Mutating a nanobody against ribosomal protein bS6

The target is small ribosomal subunit protein bS6 from the Microgenomates group: MIILQLQKMSYNLTLVLKSTLNTEDRKKISQKVKSNFDKAKITQSDWGQKALAYPIKREASGVFINMDIETEERLKSDFEKTLNSDSNILRHLLIRTN

The starting nanobody, numbered sequentially along its chain, is: QVQLVESGGGVVQPGRSLRLSCAASGSISNAILVGWYRQAPGKQRELVASIFSVYRVINYADSVKGRFTISRDNSKNTMYLQMNSLKPEDTAVYYCYAYIPPGRRGSLPFAKKYWGQGTQVTVSS

Here is the predicted structure of the unmutated complex.
């Protein structure tokens, strides 16, 4: 009998959003990002607007969202390209944590 | 390999202060993210405070803003949580954590996640 062991992959994702976004738009972006994962445990922390030590795309502040992601799915190969194509996301940092 | 060990927990009356320490067995000077979580009985673990070194950003949960202060001393490989004006709802096991890079894994940056074993804080009259 072959016993399959499911391995969970873990990531930490930081999103830095335009500070001009209202609360509803921030939520829509975070939900769209999370929709890239079907069976994941995602712990989201909303850090709010923070001043940036240096400007990003001429913005002096950004809205920080941090996500711990545990998933059994492989990360889609175009995931980071999808994030980069969204002009409301000033920067992201995606880190593998296991 | 890094180990995190919390200390400074205890039983205190409301309104009092505690300072938690998290000593690392190795360098945390290059940690990307450090912080504190807490977990009360029957509740999910919640973020208390974090330092995001890359952007020099500090975050606090709304429930602790103005009362708690996170800090770190890289020369001692230690981070701290100063907890003032403690309330019964602050009762929880407090865990420190750190994401410390050894390098890259595949196409992504890799930072190993480290957790402490926790220290109990009880605020009760």
């Amino acid at each position: 009998m072959i016993i399959l062991q499911l391995q969970k992959m873990s990531y930490n994702l930081t999103l830095v959003l335009k500070s001009t976004l209202n609360t509803e738009d921030r939520k829509k972006i975070s939900q769209k990002v999370k929709s890239n994962f079907d069976k994941a445990k995602i712990t989201q922390s909303d850090w709010g607007q923070k001043a940036l030590a240096y400007p990003i795309k001429r913005e002096a502040s950004g809205v920080f969202i941090n996500m711990d992601i545990e998933t059994e799915e492989r990360l889609k190969s175009d995931f980071e390209k999808t994030l980069n194509s969204d002009s409301n996301i000033l920067r992201h940092l995606l880190i593998r944590t296991n | 390999q890094v180990q995190l060990v919390e200390s400074g927990g205890g039983v205190v009356q409301p309104g009092r202060s505690l300072r938690l320490s998290c000593a690392a067995s190795g360098s945390i000077s290059n940690a990307i993210l450090v912080g504190w979580y807490r977990q009360a009985p029957g509740k999910q673990r919640e973020l208390v405070a974090s330092i995001f070194s890359v952007y020099r950003v500090i975050n606090y949960a709304d429930s602790v803003k103005g009362r708690f202060t996170i800090s770190r001393d890289n020369s001692k490989n230690t981070m701290y949580l100063q907890m003032n004006s403690l309330k019964p709802e602050d009762t929880a096991v407090y865990y420190c954590y750190a994401y410390i890079p050894p390098g890259r894994r595949g196409s992504l940056p890799f930072a190993k996640k480290y957790w402490g074993q926790g220290t109990q804080v009880t605020v009760s009259s």

Every structure and every change in binding here comes from computation, not measurement.

1. We begin with F52L in the nanobody's CDR2, where the phenylalanine rests against target T14, W47, F64 and L93. Before we order this variant, does the mutation hurt predicted binding? Result: No, it is predicted to help. Leucine gives up L93 but still meets T14, W47 and F64. A smaller, more flexible nonpolar side chain probably settles more easily against this largely hydrophobic patch. The variant becomes the parent sequence, on which we build until something beats it.

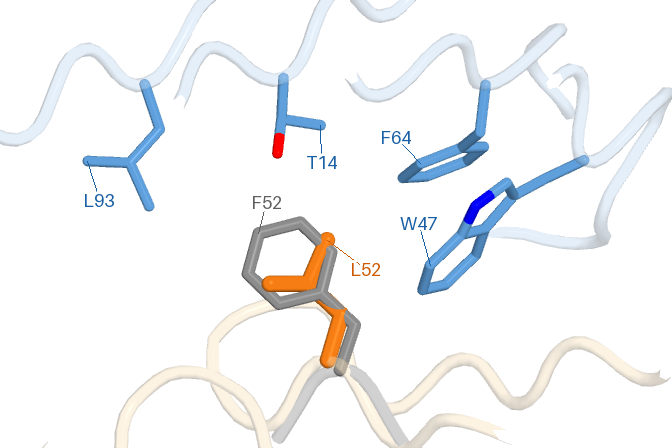
F52L beside target T14, W47, F64 and L93, with the old side chain in gray, the new one in orange and target residues in blue. Dashes in these pictures mark polar contacts in a single prediction; the discussion ignores those that don't recur across predictions.

2. L108I lies in CDR3, where the leucine touches target Y11, L94 and R96. Would you label it a predicted gain, a loss or neutral? Result: Neutral. Isoleucine trades Y11 for I95, and nanobody R105 parts from target R96, losing some packing but also a close approach of like charges. These exchanges may roughly cancel. We keep L108.

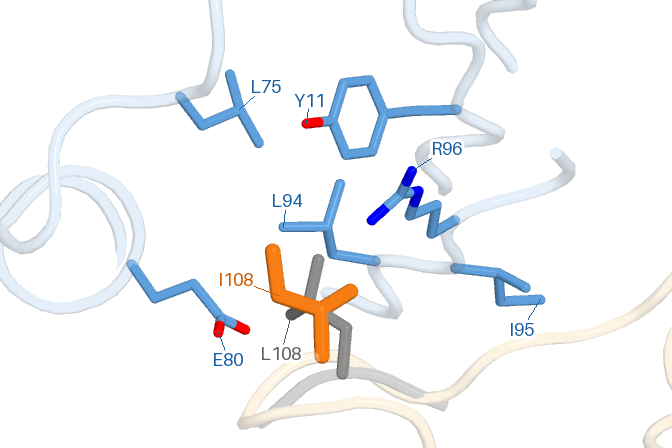
L108I with target Y11, L94, I95 and R96.

3. Y55S replaces a CDR2 tyrosine that lies against target V16 and F64. Is modelled binding preserved, improved or reduced? Result: Reduced. Serine still touches F64 but no longer reaches V16. A short polar side chain presumably covers too little of this nonpolar surface, and the parent sequence stands.

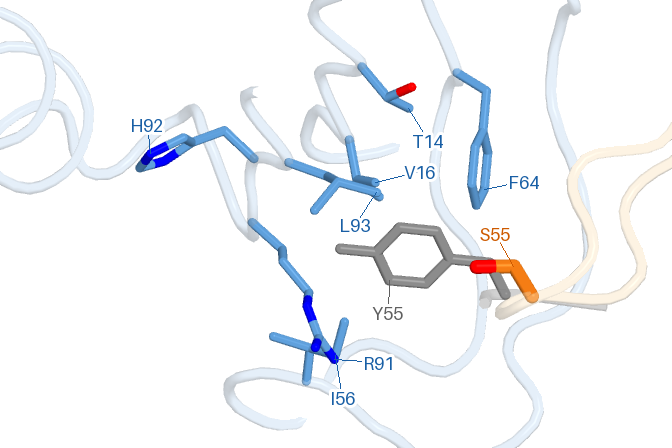
Y55S near target V16, F64 and L93.

4. Next comes N59L in CDR2, where the asparagine sits against target W47. Should we expect it to hurt binding? Result: Yes, predicted binding suffers badly. Leucine touches W47 and target K50, and nanobody Y99 gains a hydrogen bond to target N12. However, nanobody S50 and V57 both leave W47, and nanobody L52 leaves target T14. The branched side chain may unseat the surrounding loop, so we keep N59.

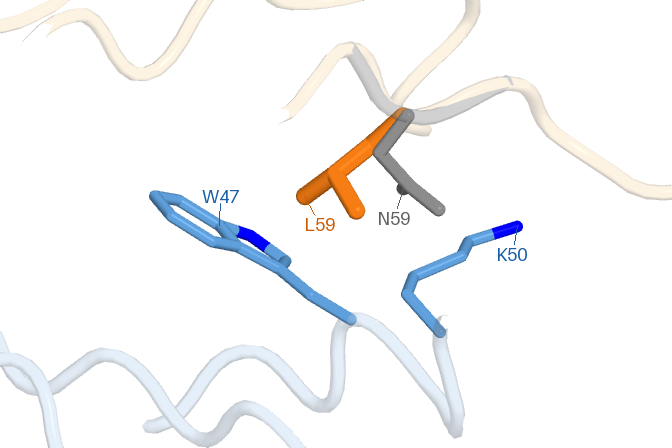
N59L with target W47 and K50, the old binder overlaid on the new pose.

5. Y55F removes just the hydroxyl from the tyrosine that contacts target V16 and F64. Is the prediction gain, loss or neutral? Result: Gain. Phenylalanine keeps those partners and adds target T14, R91 and L93. Without a polar tip that needs water or a hydrogen bond, the ring can probably lie more fully against the target's strands. Taken with serine, this suggests the site rewards a large nonpolar surface. Y55F joins F52L in the parent sequence.

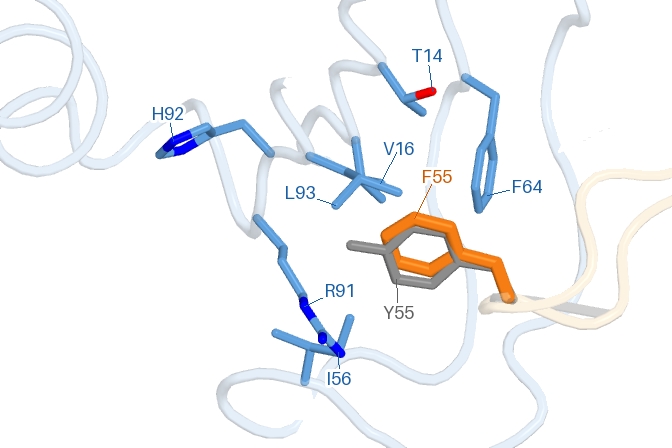
Y55F among target T14, V16, F64, R91 and L93.

6. L52Y puts a ring back where the leucine now meets target T14, W47 and F64. Does the model have binding preserved, improved or reduced? Result: Reduced. Tyrosine hydrogen-bonds to T14 and touches W47 and L93, but loses F64. The new bond apparently does not repay the cost of fitting a bulkier, more polar group here. Leucine stays.

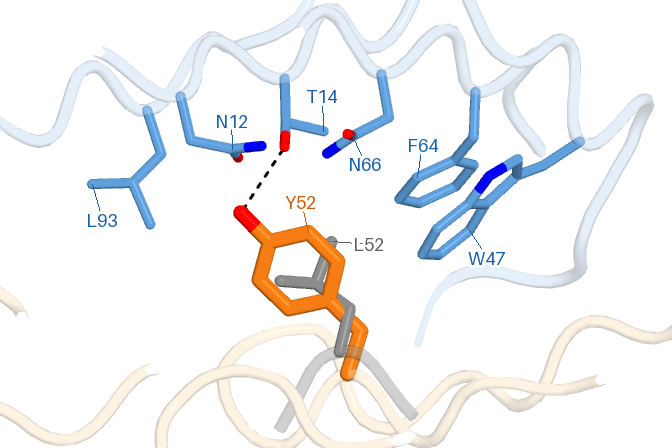
L52Y beside target T14, W47, F64 and L93.

7. F110E changes a CDR3 phenylalanine that lies along target R96, T97 and N98. Before it goes on the order sheet, is it predicted to do harm? Result: Yes, modelled binding weakens. You might expect glutamate to pair with R96, but it only grazes that residue and I95. Nanobody R105 also loses its contact with R96 and its hydrogen bond to the N98 backbone. The ring probably supplies packing that holds this stretch of loop against the target, and we retain it.

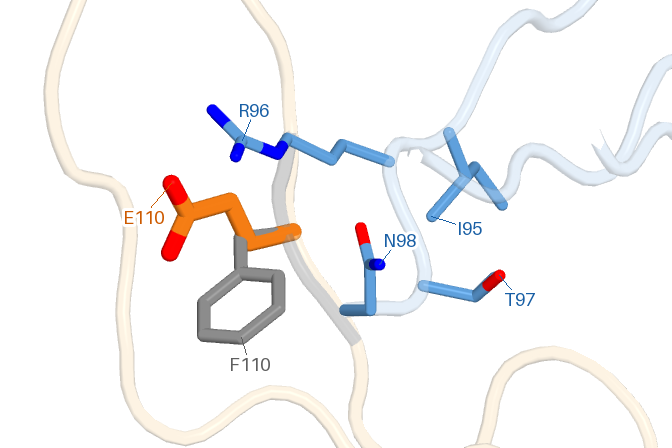
F110E near target I95, R96, T97 and N98.

8. S50D introduces a negative charge in CDR2, where the small serine touches target W47. How would you label its computed effect: gain, loss or neutral? Result: Loss, and a large one. Aspartate forms a salt bridge with target K50 but gives up W47. Stripping water from a carboxylate beside the tryptophan may cost more than the charge pair returns. The serine remains.

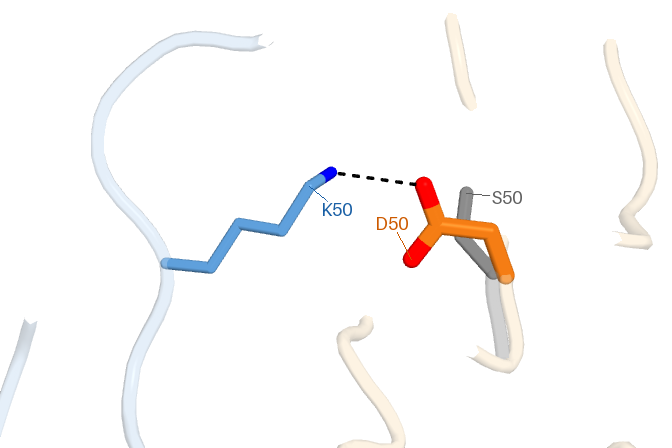
S50D with target K50, the old binder overlaid on the new pose.

9. P109F alters a CDR3 proline whose backbone hydrogen-bonds to the backbone of target R96. Is predicted binding preserved, improved or reduced? Result: Preserved. The same bond forms with phenylalanine, which suggests the main chain matters more here than the side chain. Elsewhere, nanobody Y37 picks up a hydrogen bond to target D68, while nanobody R56 and R105 leave target A53 and R96, respectively. With no clear advantage, the parent sequence keeps proline.

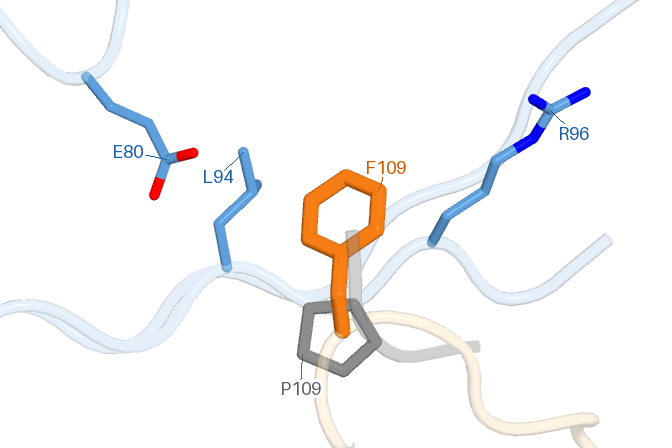
P109F near target E80, L94 and R96.

10. N59Q lengthens by one carbon the asparagine that rests on target W47. Do you expect it to hurt binding? Result: No, the prediction is essentially neutral. Glutamine keeps W47 and hydrogen-bonds to target K50. Nanobody K113 gains a salt bridge to target D68, while nanobody R105 loses packing against target R96. The added polar contacts may be worth little more than the contacts with water they replace. We do not carry it forward.

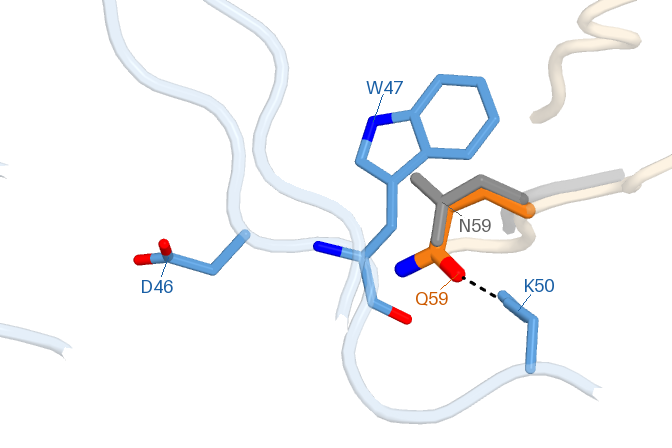
N59Q with target D46, W47 and K50.

11. L52P places proline at the CDR2 position that touches target T14, W47 and F64. Is this a modelled gain, a loss or neutral? Result: A large loss. Proline reaches only W47, and nanobody L33, S50 and V57 all lose their contact with that tryptophan. Its short side chain and constrained backbone probably distort the loop, spreading the damage to its neighbours. The parent sequence is unchanged.

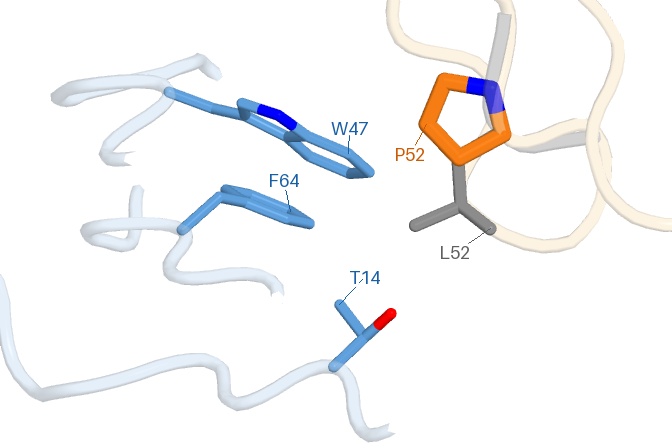
L52P beside target T14, W47 and F64.

12. L52K brings a positive charge to the same spot, where leucine is cradled by target T14, W47 and F64. Is computed binding preserved, improved or reduced? Result: Greatly reduced. Lysine hydrogen-bonds to target T14 and N66 and still touches W47, but F64 is lost. Neutral partners probably compensate poorly for tucking a charge into the interface. As with tyrosine, new hydrogen bonds accompany a weaker prediction, and leucine stays.

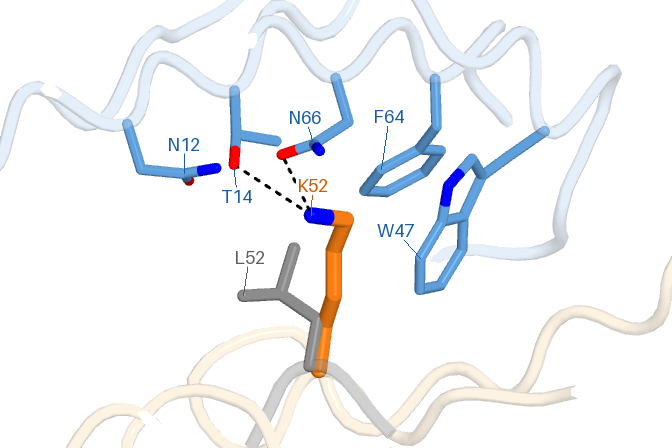
L52K among target T14, W47, F64 and N66.

13. N59Y swaps the asparagine beside target W47 for an aromatic residue. Before we order it, does the model say binding suffers? Result: No, predicted binding improves. Tyrosine touches both W47 and target D46, although nanobody R56 leaves target A53. Since leucine fared badly and glutamine changed little, neither hydrophobicity nor length alone explains this. A flat ring with a polar tip may suit the surface beside the tryptophan. N59Y enters the parent sequence.

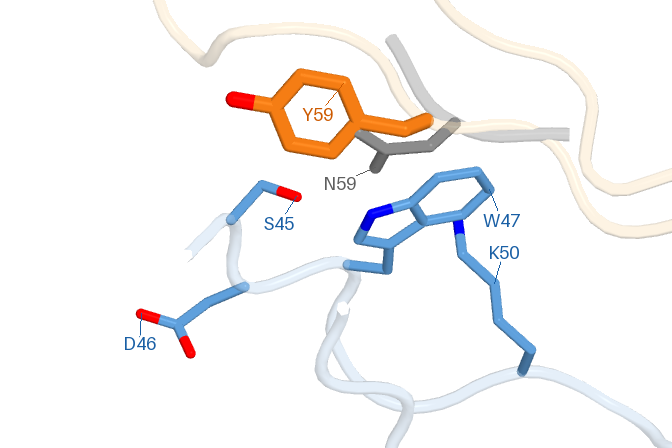
N59Y near target S45, D46, W47 and K50.

14. Y99W enlarges a CDR3 tyrosine that lies against target N12 and T97 and hydrogen-bonds to target D68. What is your label for the prediction: gain, loss or neutral? Result: Loss, by a wide margin. Tryptophan keeps N12 and T97 but not the bond to D68. Over in CDR2, L52 slips off target F64 and Y59 off target D46. The missing hydroxyl and the extra bulk may both contribute, and we keep tyrosine.

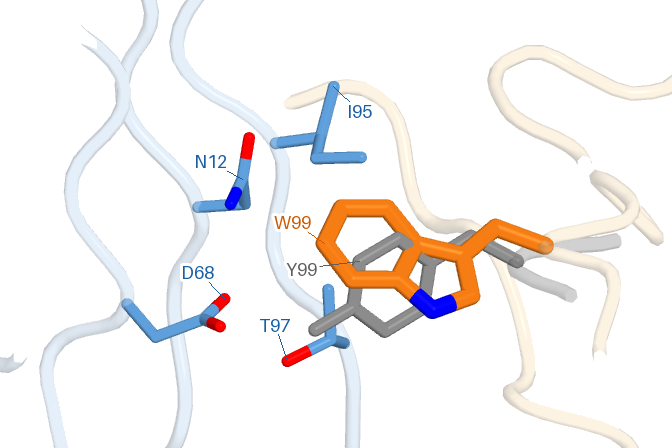
Y99W with target N12, D68, I95 and T97.

15. We return to S50D, now with F55 and Y59 in the parent sequence and the serine still against target W47. In this setting, is modelled binding preserved, improved or reduced? Result: Sharply reduced again. This time aspartate stays against W47 and makes no salt bridge, while nanobody F55 loses target L93 and nanobody Y59 loses target D46. Both arrangements fare poorly, which suggests the charge itself is unwelcome here. The position remains serine.

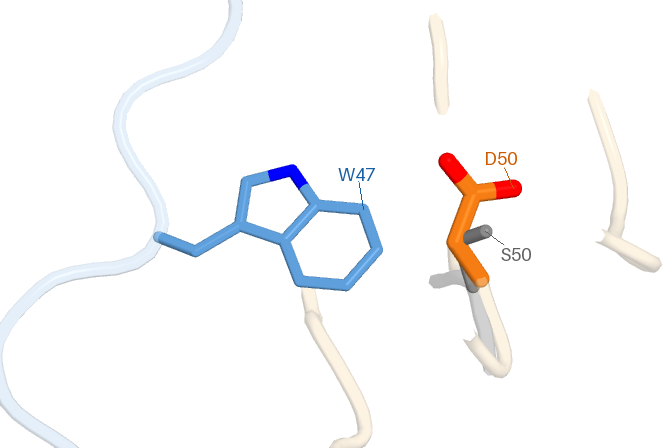
S50D beside target W47.

16. V57I adds a single carbon to a CDR2 valine nestled against target W47, K50 and F64. Is so small a mutation predicted to hurt binding? Result: Yes, the prediction worsens. Isoleucine has the same partners, and the only contact lost is between nanobody Y59 and target D46. The contacts explain little, though the site may be too snug for the extra carbon. Valine stays.

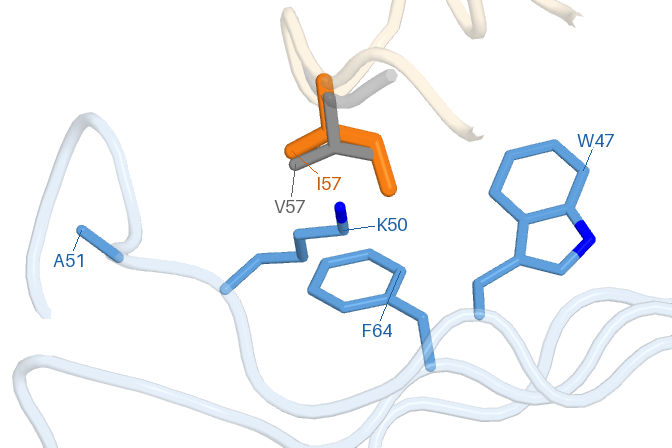
V57I among target W47, K50, A51 and F64.

17. A111N changes a CDR3 alanine that shares a backbone hydrogen bond with target R96. Would you call it a computed gain, a loss or neutral? Result: Loss. The backbone bond survives, and both the asparagine and nanobody P109 now touch target I95, but I32 in CDR1 loses its contact there. A polar amide is probably a poor substitute for isoleucine against that nonpolar side chain. We keep alanine.

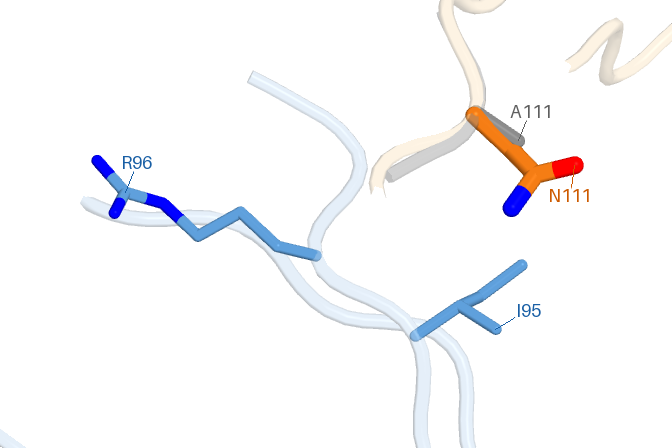
A111N beside target I95 and R96.

18. L108I comes up again, now in the parent sequence carrying F55 and Y59, with the leucine still touching target Y11, L94 and R96. Is predicted binding preserved, improved or reduced? Result: Preserved. Isoleucine again exchanges Y11 for I95, this time with no changes elsewhere. The site seems to accept either branched nonpolar side chain, and leucine is retained.

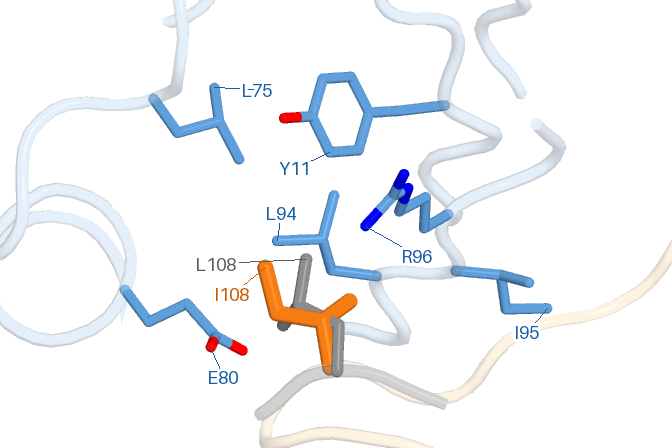
L108I near target Y11, L94, I95 and R96.

19. L33T sits in CDR1, where the leucine now only brushes target N12 and N66. Should we expect this mutation to hurt binding? Result: Yes, modelled binding suffers. Threonine makes no lasting contact with the target, while nanobody L52 loses target F64 and nanobody Y59 loses target D46. The leucine may work indirectly, supporting CDR2 in its binding position, so it stays.

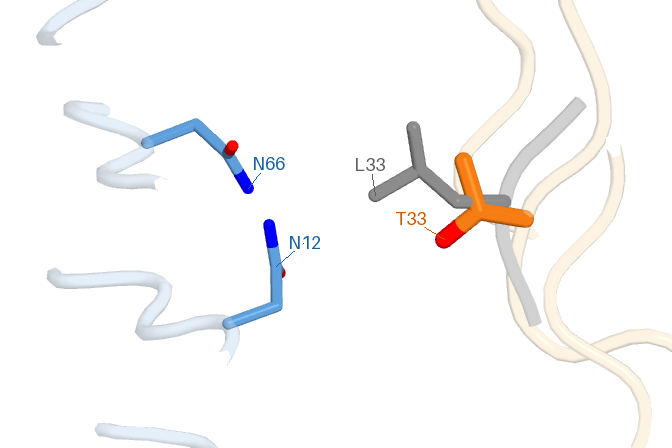
L33T near target N12 and N66.

The best design overall is F52L+Y55F+N59Y, with all its mutations in CDR2. It is predicted to bind far better than the starting nanobody, and its interface is modelled with confidence. Its sequence is: QVQLVESGGGVVQPGRSLRLSCAASGSISNAILVGWYRQAPGKQRELVASILSVFRVIYYADSVKGRFTISRDNSKNTMYLQMNSLKPEDTAVYYCYAYIPPGRRGSLPFAKKYWGQGTQVTVSS

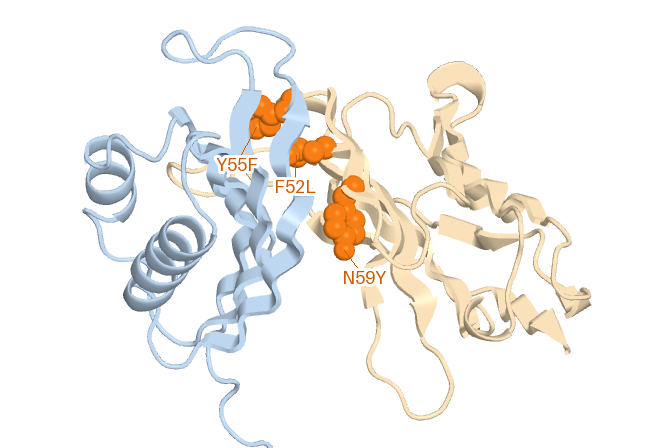
The whole final complex, with the target in pale blue, the nanobody in pale orange and the side chains that differ from the start as orange spheres.

So what does this target want from a binder? The predictions favor close, mostly nonpolar coverage of the strand surface formed by target T14, V16, W47, F64 and L93. In CDR2, that means a medium-sized nonpolar leucine at 52, a ring without a hydroxyl at 55, a compact valine at 57 and a tyrosine at 59 lying against target D46 and W47. A small, uncharged serine at 50 and a supporting leucine at CDR1 position 33 are also preferred.

In CDR3, the predictions favor Y99 hydrogen-bonded to target D68, F110 lying along target R96 to N98, and a small alanine at 111. The backbones of nanobody residues 109 and 111 pair with that of target R96. There is some freedom nearby, since 108 accepts leucine or isoleucine and 109 accepts proline or phenylalanine.

The predictions argue against a charge at nanobody positions 50, 52 or 110, proline or tyrosine at 52, serine at 55, leucine at 59, and extra bulk at 57, 99 or 111. Above all, they favor keeping the packing around target W47 and F64 intact, since no variant that gains a hydrogen bond or salt bridge at its expense comes out ahead.